Side-chain changes in a minibinder against a Planctomycetia polyhydroxyalkanoic acid system protein

Target, the polyhydroxyalkanoic acid system protein or possibly one domain of it: MPGFLTAVDHSLGQAEAQARVSTFLDQVQKQYQDMVSSWSGEWEENELNFELIAMNMKVTGVLEVTEDAVLVGGKIPFAMMMFKGRMENTMREELRKLLA

Starting binder, 88 residues: SEEAELAAEAAGYSPLVRRLHRKLLRALRRLEREGKSGREIFRTLLQIVEEEKRRNENLSPEEKELIEQFRQVLSSERAIRFFYPDDQ

The target site is rich in methionine and phenylalanine. It includes Phe78, Ala79, Met80, Met81, Met82, Phe83, Arg86, Met87 and Thr90 along one stretch of chain, with Tyr32, Asp34, Met35, Met55 and Met57 alongside. The binder has five helices and meets the site mainly through helices 1, 2, 4 and 5.

All structures and binding changes here are predictions, not measurements. Each mutant is made from and compared with the parent, the best design up to that point. Target residues are labelled as such, and all others belong to the binder.

F83L changes a helix 5 residue that packs against target Phe83, Arg86 and Met87. It is predicted to be neutral, and the parent is kept. Leucine retains these partners and adds a hydrogen bond to the backbone of target Arg86, suggesting that the position needs a hydrophobic side chain but not necessarily a ring.

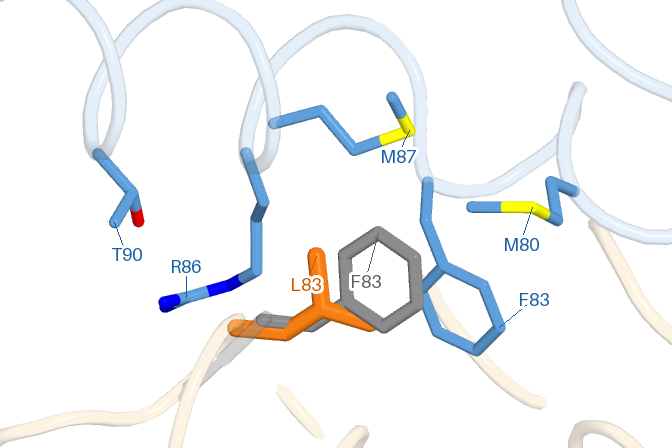
F83L near target Phe83, Arg86 and Met87, with the old side chain in gray, the new one in orange and target residues in blue. Throughout, dashed lines are the polar contacts of just the one model drawn; the discussion ignores those that don't recur across predictions.

In A4I/L25F/S76N, Ala4 has no steady target contact, Leu25 lies against target Met82, and the loop residue Ser76 touches target Met55. The mutant is a better predicted binder and becomes the parent. Ile4 stays clear of the target and Phe25 only grazes target Met82, while Asn76 keeps its packing and hydrogen bonds to the backbone of target Asp34. The longer reach at 76 is a plausible source of the gain, though no change is isolated.

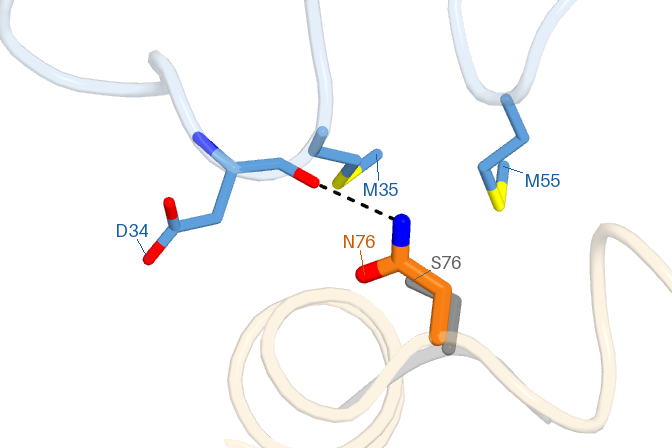
S76N beside target Asp34, Met35 and Met55.

F82M replaces a helix 5 ring that packs among target Tyr32, Met35, Met87 and Thr90 and makes a backbone hydrogen bond to the last of these. The calculation disfavors it. Met82 keeps only target Met35, and Asn76 loses its hydrogen bond. A broad, rigid ring probably spans this pocket better than a flexible chain of similar hydrophobicity.

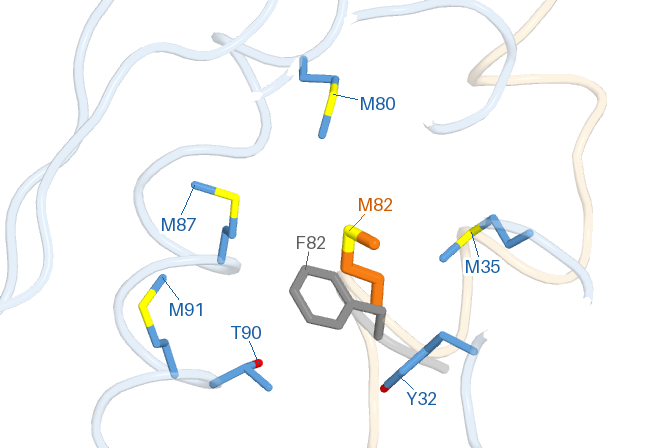
F82M among target Tyr32, Met35, Met87 and Thr90.

L28Y/F70K/A79L/F82Y alters that ring along with Leu28, which touches target Met82 and Phe83; Phe70, which covers target Phe78, Ala79 and Met82; and Ala79, which lightly brushes target Met35 and Met55. The mutant scores far below the parent. Tyr28 and Lys70 both lose target Met82, and Tyr82 loses target Met35 and Met87, although Leu79 packs against target Met35, Met55 and Met80. Placing a charge and two hydroxyls on a nonpolar face is likely costly, but the blame cannot be divided.

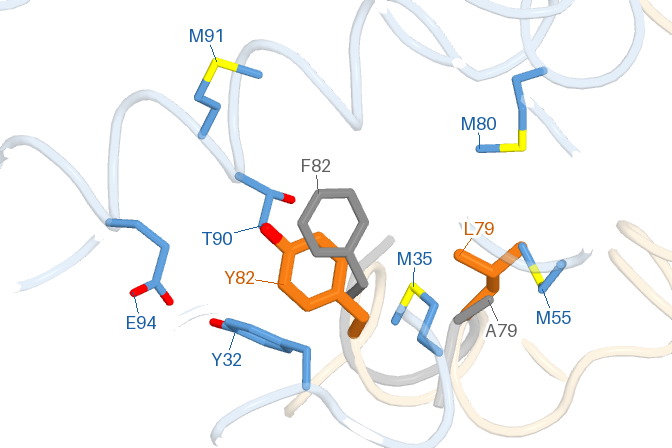
F82Y and A79L near target Tyr32, Met35, Met55, Met80 and Thr90.

F25A/A79V/F83R changes two marginal contacts, Phe25 with target Met82 and Ala79 with target Met35 and Met55, plus the well-packed Phe83. It is predicted to diminish binding sharply. The binder shifts on the target, Ala25 makes no steady contact, Val79 meets target Met55 and Phe83, and Arg83 loses target Met87. Since leucine is tolerated at 83, a positive charge next to target Arg86 is a likely contributor.

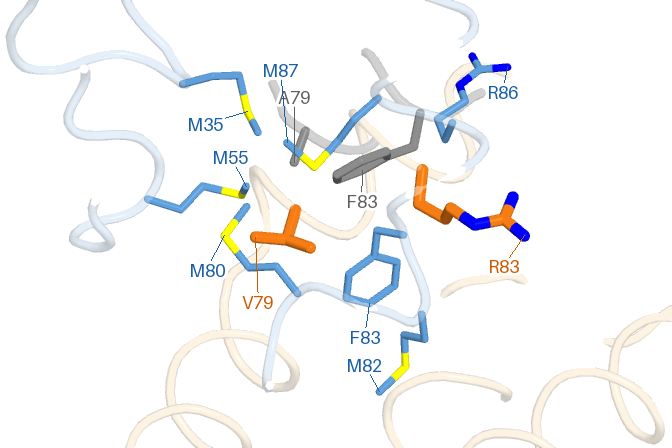
F83R and A79V near target Met55, Phe83, Arg86 and Met87.

A79M alone enlarges the helix 5 alanine that sits just within reach of target Met35 and Met55. The change is predicted to be deleterious. Met79 packs on both methionines, but Val73 loses target Met55 and Phe83 while picking up target Met57. Bulk at 79 appears to disturb neighboring packing by more than it adds.

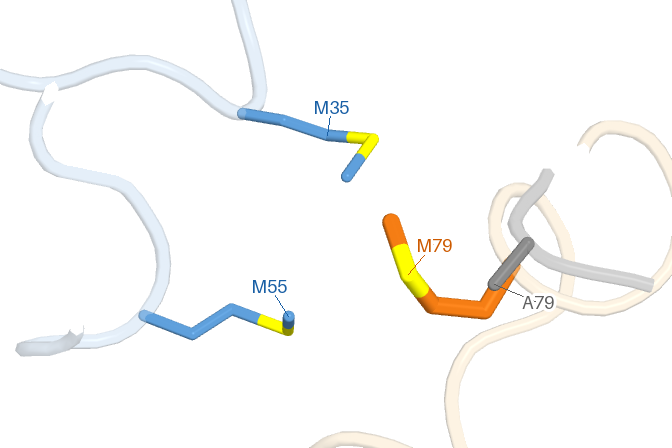
A79M beside target Met35 and Met55.

R78G removes a helix 5 side chain that rests on target Tyr32, Asp34 and Met35. The calculation favors this mutant, which is carried forward as the parent. Gly78 hardly touches those residues, but Asn76 now packs on target Met35 and Arg81 hydrogen bonds to the backbone of target Gln31. Removing the long side chain may let this end of the binder settle closer.

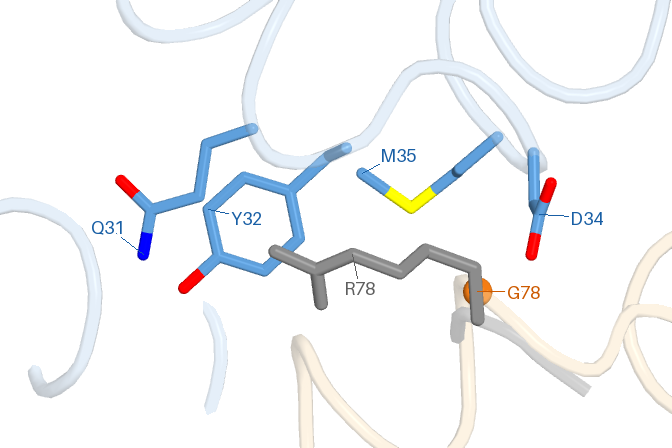
R78G near target Gln31, Tyr32, Asp34 and Met35.

In E5R/L74Y/F82N, Glu5 grazes target Met81, Leu74 packs on target Phe83, and Phe82 occupies its pocket. The result is a much poorer predicted binder. Arg5 lies near the like charge of target Lys84, Tyr74 touches target Met82 and Phe83, and Asn82 loses target Met87 and Thr90. A small polar residue probably underfills the pocket, and charge repulsion may add to the cost.

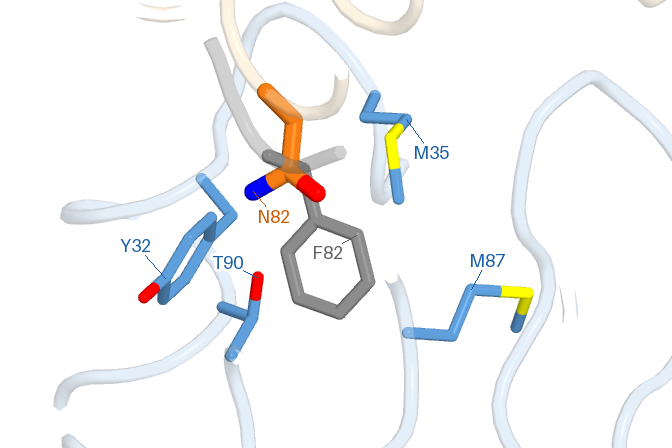
F82N among target Tyr32, Met35, Met87 and Thr90.

L6E/L66V/Q69N/Q72R involves Leu6, which packs on target Met81, and three helix 4 residues: Gln69 rests on target Met57, while Leu66 skims target Phe78 and Gln72 skims target Met55 and Asn56. The set is predicted to boost binding and becomes the parent. Val66 and Arg72 turn those light touches into packing, Asn69 keeps target Met57, and Phe25 packs on target Met82, while Glu6 largely leaves target Met81. A closer fit along helix 4 may explain the gain, which cannot be assigned to any one change.

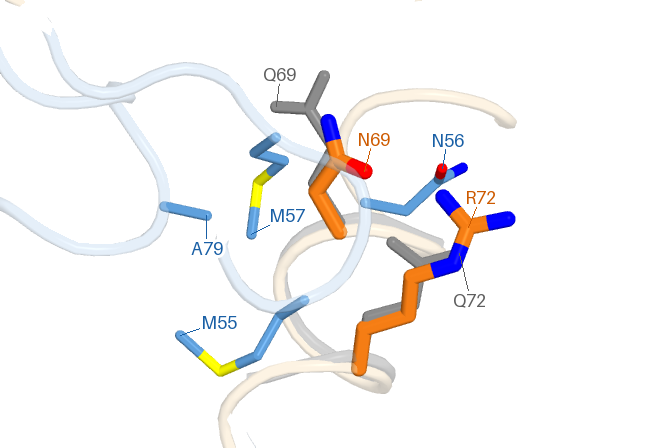
Q72R and Q69N near target Met55, Asn56 and Met57.

E9K/L24R/L45T changes Glu9, which packs on target Pro2 and Met81, Leu24, which packs on target Met82, and Leu45, at the fringe of target Met82 and Phe83. The calculation strongly disfavors it. Lys9 has no steady contact, and the parent's salt bridge from Glu5 to target Lys84 is lost. Arg24 and Thr45 both touch target Met82, but Phe70 no longer does. More polar surroundings probably suit that methionine poorly.

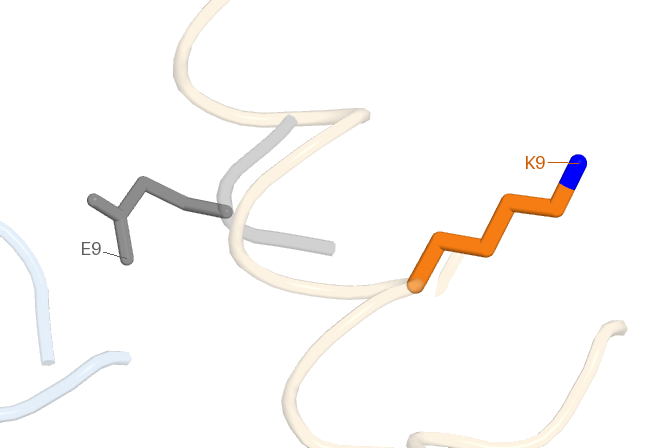
E9K, with the old binder laid onto the new pose and no target residue close enough to be drawn.

E5V/E6I/V73L/F82M alters Glu5 with its salt bridge, Glu6 at the edge of target Met81, Val73 against target Met55, Ala79 and Phe83, and Phe82 in its pocket. It scores below the parent. Neither Val5 nor Ile6 holds a contact, Leu73 additionally reaches target Met80, and Met82 loses target Tyr32 and Met87. F82M is disfavored on its own and may account for much of this result.

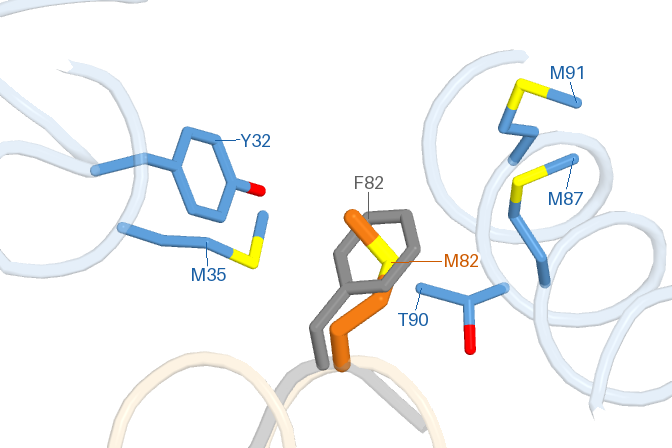
F82M near target Tyr32, Met35, Met87 and Thr90.

E5T/F70E/A79Y/R81W changes Glu5, paired with target Lys84; Phe70, over target Phe78, Ala79 and Met82; the lightly engaged Ala79; and Arg81. In this parent Arg81 bonds to the backbone of target Gln31, packs on target Tyr32 and forms a salt bridge with target Asp34. The mutant is predicted to be severely deleterious. It has no reliable modelled placement, so new contacts cannot be read. A buried charge at 70 and bulk at 79 are plausible causes.

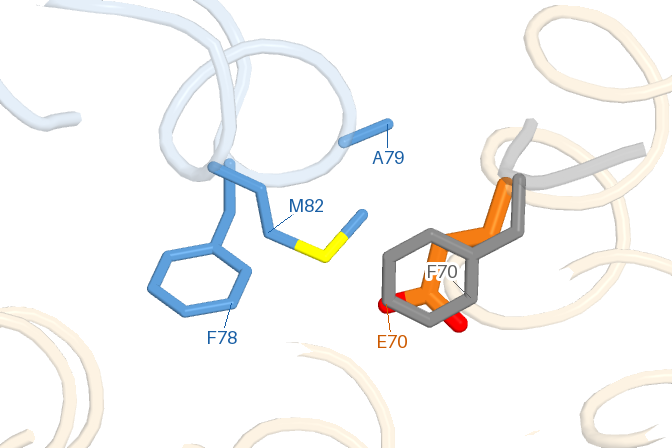
F70E near target Phe78, Ala79 and Met82.

E5L/Y13F/N76G/R81S again changes the salt-bridging Glu5 and Arg81, together with Tyr13, on target Phe78, and Asn76, against target Asp34, Met35 and Met55. Predicted binding falls far below that of the parent. Phe13 keeps its packing, but Leu5, Gly76 and Ser81 make no steady contacts. Several edge interactions disappear at once, and this mutant alone cannot show which matters.

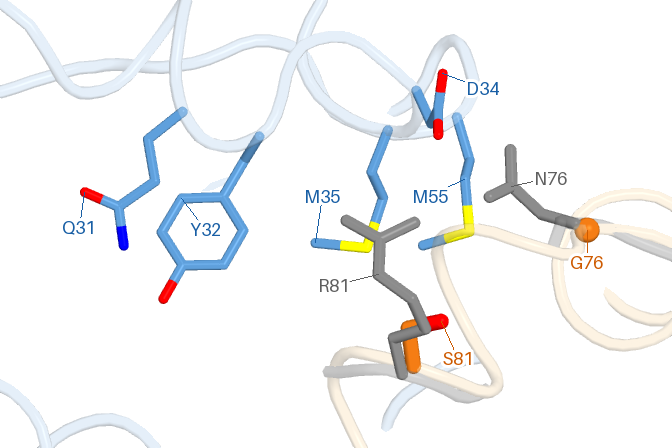
N76G and R81S near target Gln31, Tyr32, Asp34, Met35 and Met55.

N76V replaces only the asparagine that hydrogen bonds to the backbone of target Asp34 and packs on target Met35 and Met55. The mutant scores about level with the parent, which is retained. Val76 packs on all three residues without the hydrogen bond, so filling this space seems to matter more than the bond itself.

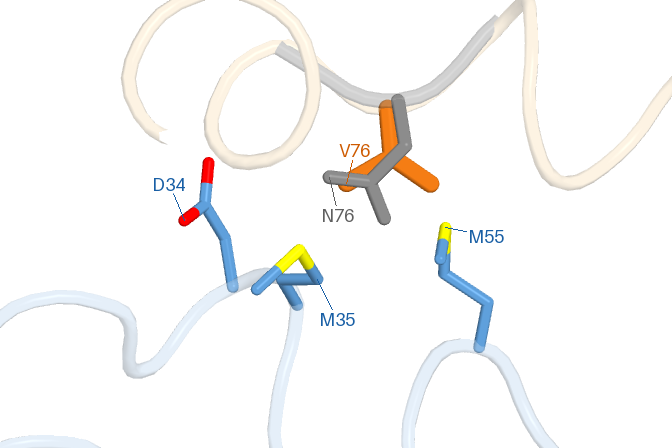
N76V beside target Asp34, Met35 and Met55.

R81G removes the side chain that engages target Gln31, Tyr32 and Asp34. The calculation shows no clear preference, and Arg81 stays. Gly81 retains only a faint contact with target Tyr32. The lost polar interactions evidently add little, perhaps because water competes for them. The drop with E5L/Y13F/N76G/R81S therefore more likely arises from its other changes.

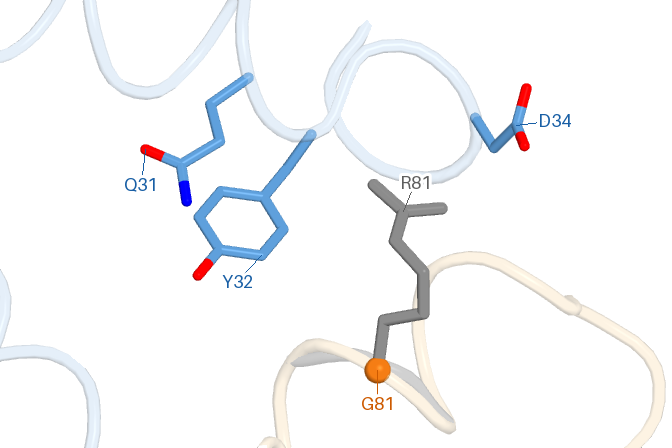
R81G near target Gln31, Tyr32 and Asp34.

In E9D/L45P/N69M, Glu9 lies on target Pro2 and Met81, Leu45 borders target Met82 and Phe83, and Asn69 touches target Met57. This mutant is a poorer predicted binder. Met69 keeps its partner, but Asp9 and Pro45 have none, and Tyr84 loses its hydrogen bond to target Arg86. Aspartate may be too short to reach, and proline may distort helix 3.

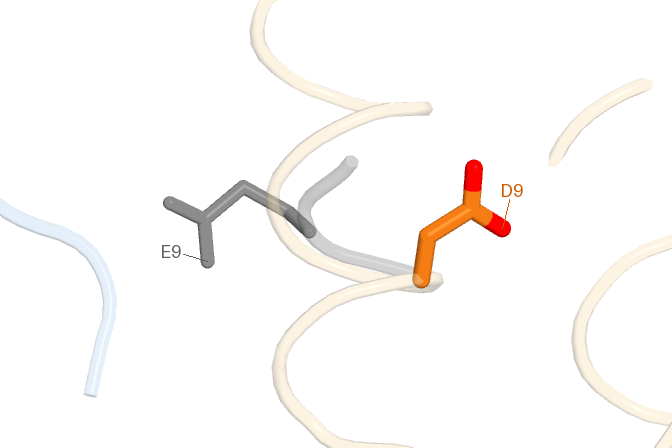
E9D, with the old binder superposed on the new pose and no target residue near enough to show.

V17L/E32R/F82I/F83W changes Val17, at the margin of target Phe78, Glu32, which forms a salt bridge with target Arg86, and both packed phenylalanines of helix 5. It is predicted to diminish binding. Leu17 remains marginal, Arg32 has no steady partner, and Ile82 loses target Met87 and the backbone hydrogen bond. Trp83 keeps its partners and adds target Met35, which apparently does not offset the losses.

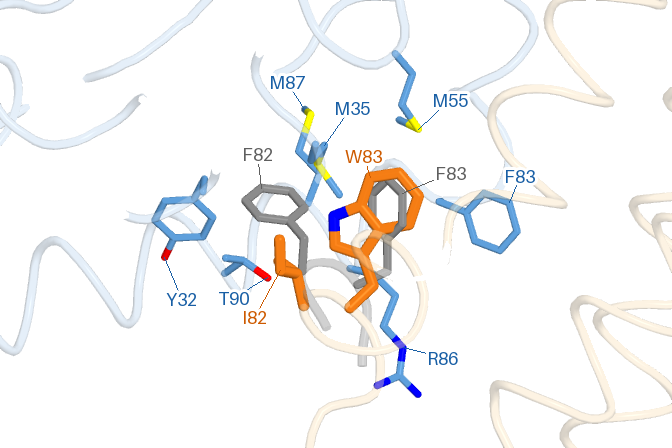
F83W and F82I near target Tyr32, Met35, Phe83, Arg86, Met87 and Thr90.

E5L/L45F/V73W replaces the partner of target Lys84, the fringe residue Leu45, and Val73, which sits against target Met55, Ala79 and Phe83. The calculation disfavors it by a wide margin. Leu5 makes no steady contact, Phe45 packs on target Met82 and Phe83, and Trp73 extends to target Met57 and Met80. Meanwhile Leu28 and Leu74 both lose target Phe83, suggesting that the larger rings crowd out existing packing.

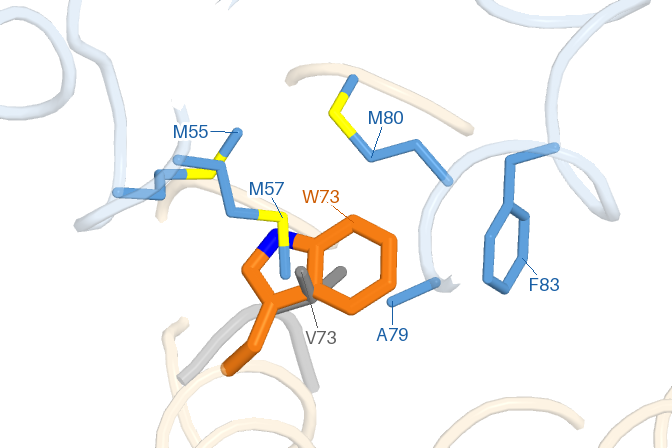
V73W among target Met55, Met57, Ala79, Met80 and Phe83.

E32D/L45K/F83E changes Glu32, paired with target Arg86, Leu45, near target Met82 and Phe83, and Phe83, packed on target Phe83, Arg86 and Met87. The mutant is a far poorer predicted binder. Its position on the target is too uncertain to assign contacts. Two new charges beside the hydrophobic center are a likely cause, and the nearby target Arg86 does not appear to rescue glutamate at 83.

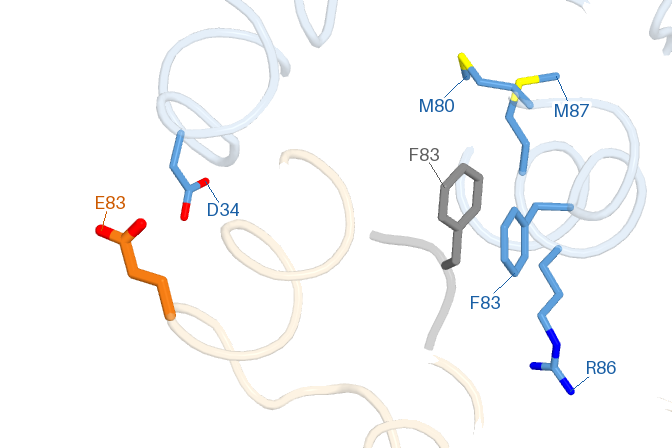
F83E near target Phe83, Arg86 and Met87, with the mutant laid onto the earlier design's pose.

The best design overall carries A4I/L6E/L25F/L66V/Q69N/Q72R/S76N/R78G. It scores far above the starting binder, and its interface is predicted with confidence.

Final binder: SEEIEEAAEAAGYSPLVRRLHRKLFRALRRLEREGKSGREIFRTLLQIVEEEKRRNENLSPEEKEVIENFRRVLSNEGAIRFFYPDDQ

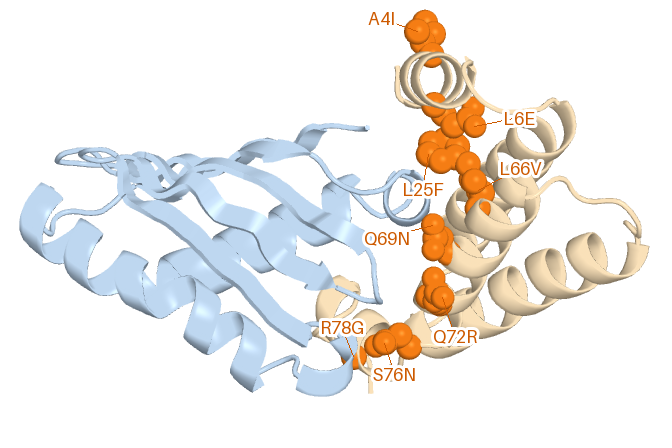
The final complex, with the target in pale blue, the binder in pale orange and side chains that differ from the start as orange spheres.

The predictions favor a close-fitting hydrophobic face over target Phe78, Met82 and Phe83, supplied by Leu24, Leu28, Phe42, Phe70, Val73 and Leu74. The clearest single preference is for phenylalanine at 82, in the pocket of target Tyr32, Met35, Met87 and Thr90, since every replacement tried loses target Met87 and occurs in a disfavored mutant. Position 83 accepts phenylalanine or leucine. Near target Met35 and Met55, the calculation prefers glycine to arginine at 78 and alanine to methionine at 79, and accepts asparagine or valine at 76. Val66, Asn69 and Arg72 are favored as part of a set. At the rim, Arg81 is dispensable, whereas Glu5, Glu9 and Glu32 seem worth keeping, although none is changed alone.

The predictions argue against enlarging position 79 and, on the evidence of combined changes, against charge at 24, 45, 70 or 83, extra bulk at 73, proline in helix 3, and positive residues facing target Lys84 or Arg86. On this target, a larger side chain that gains contacts often does so at the expense of its neighbors.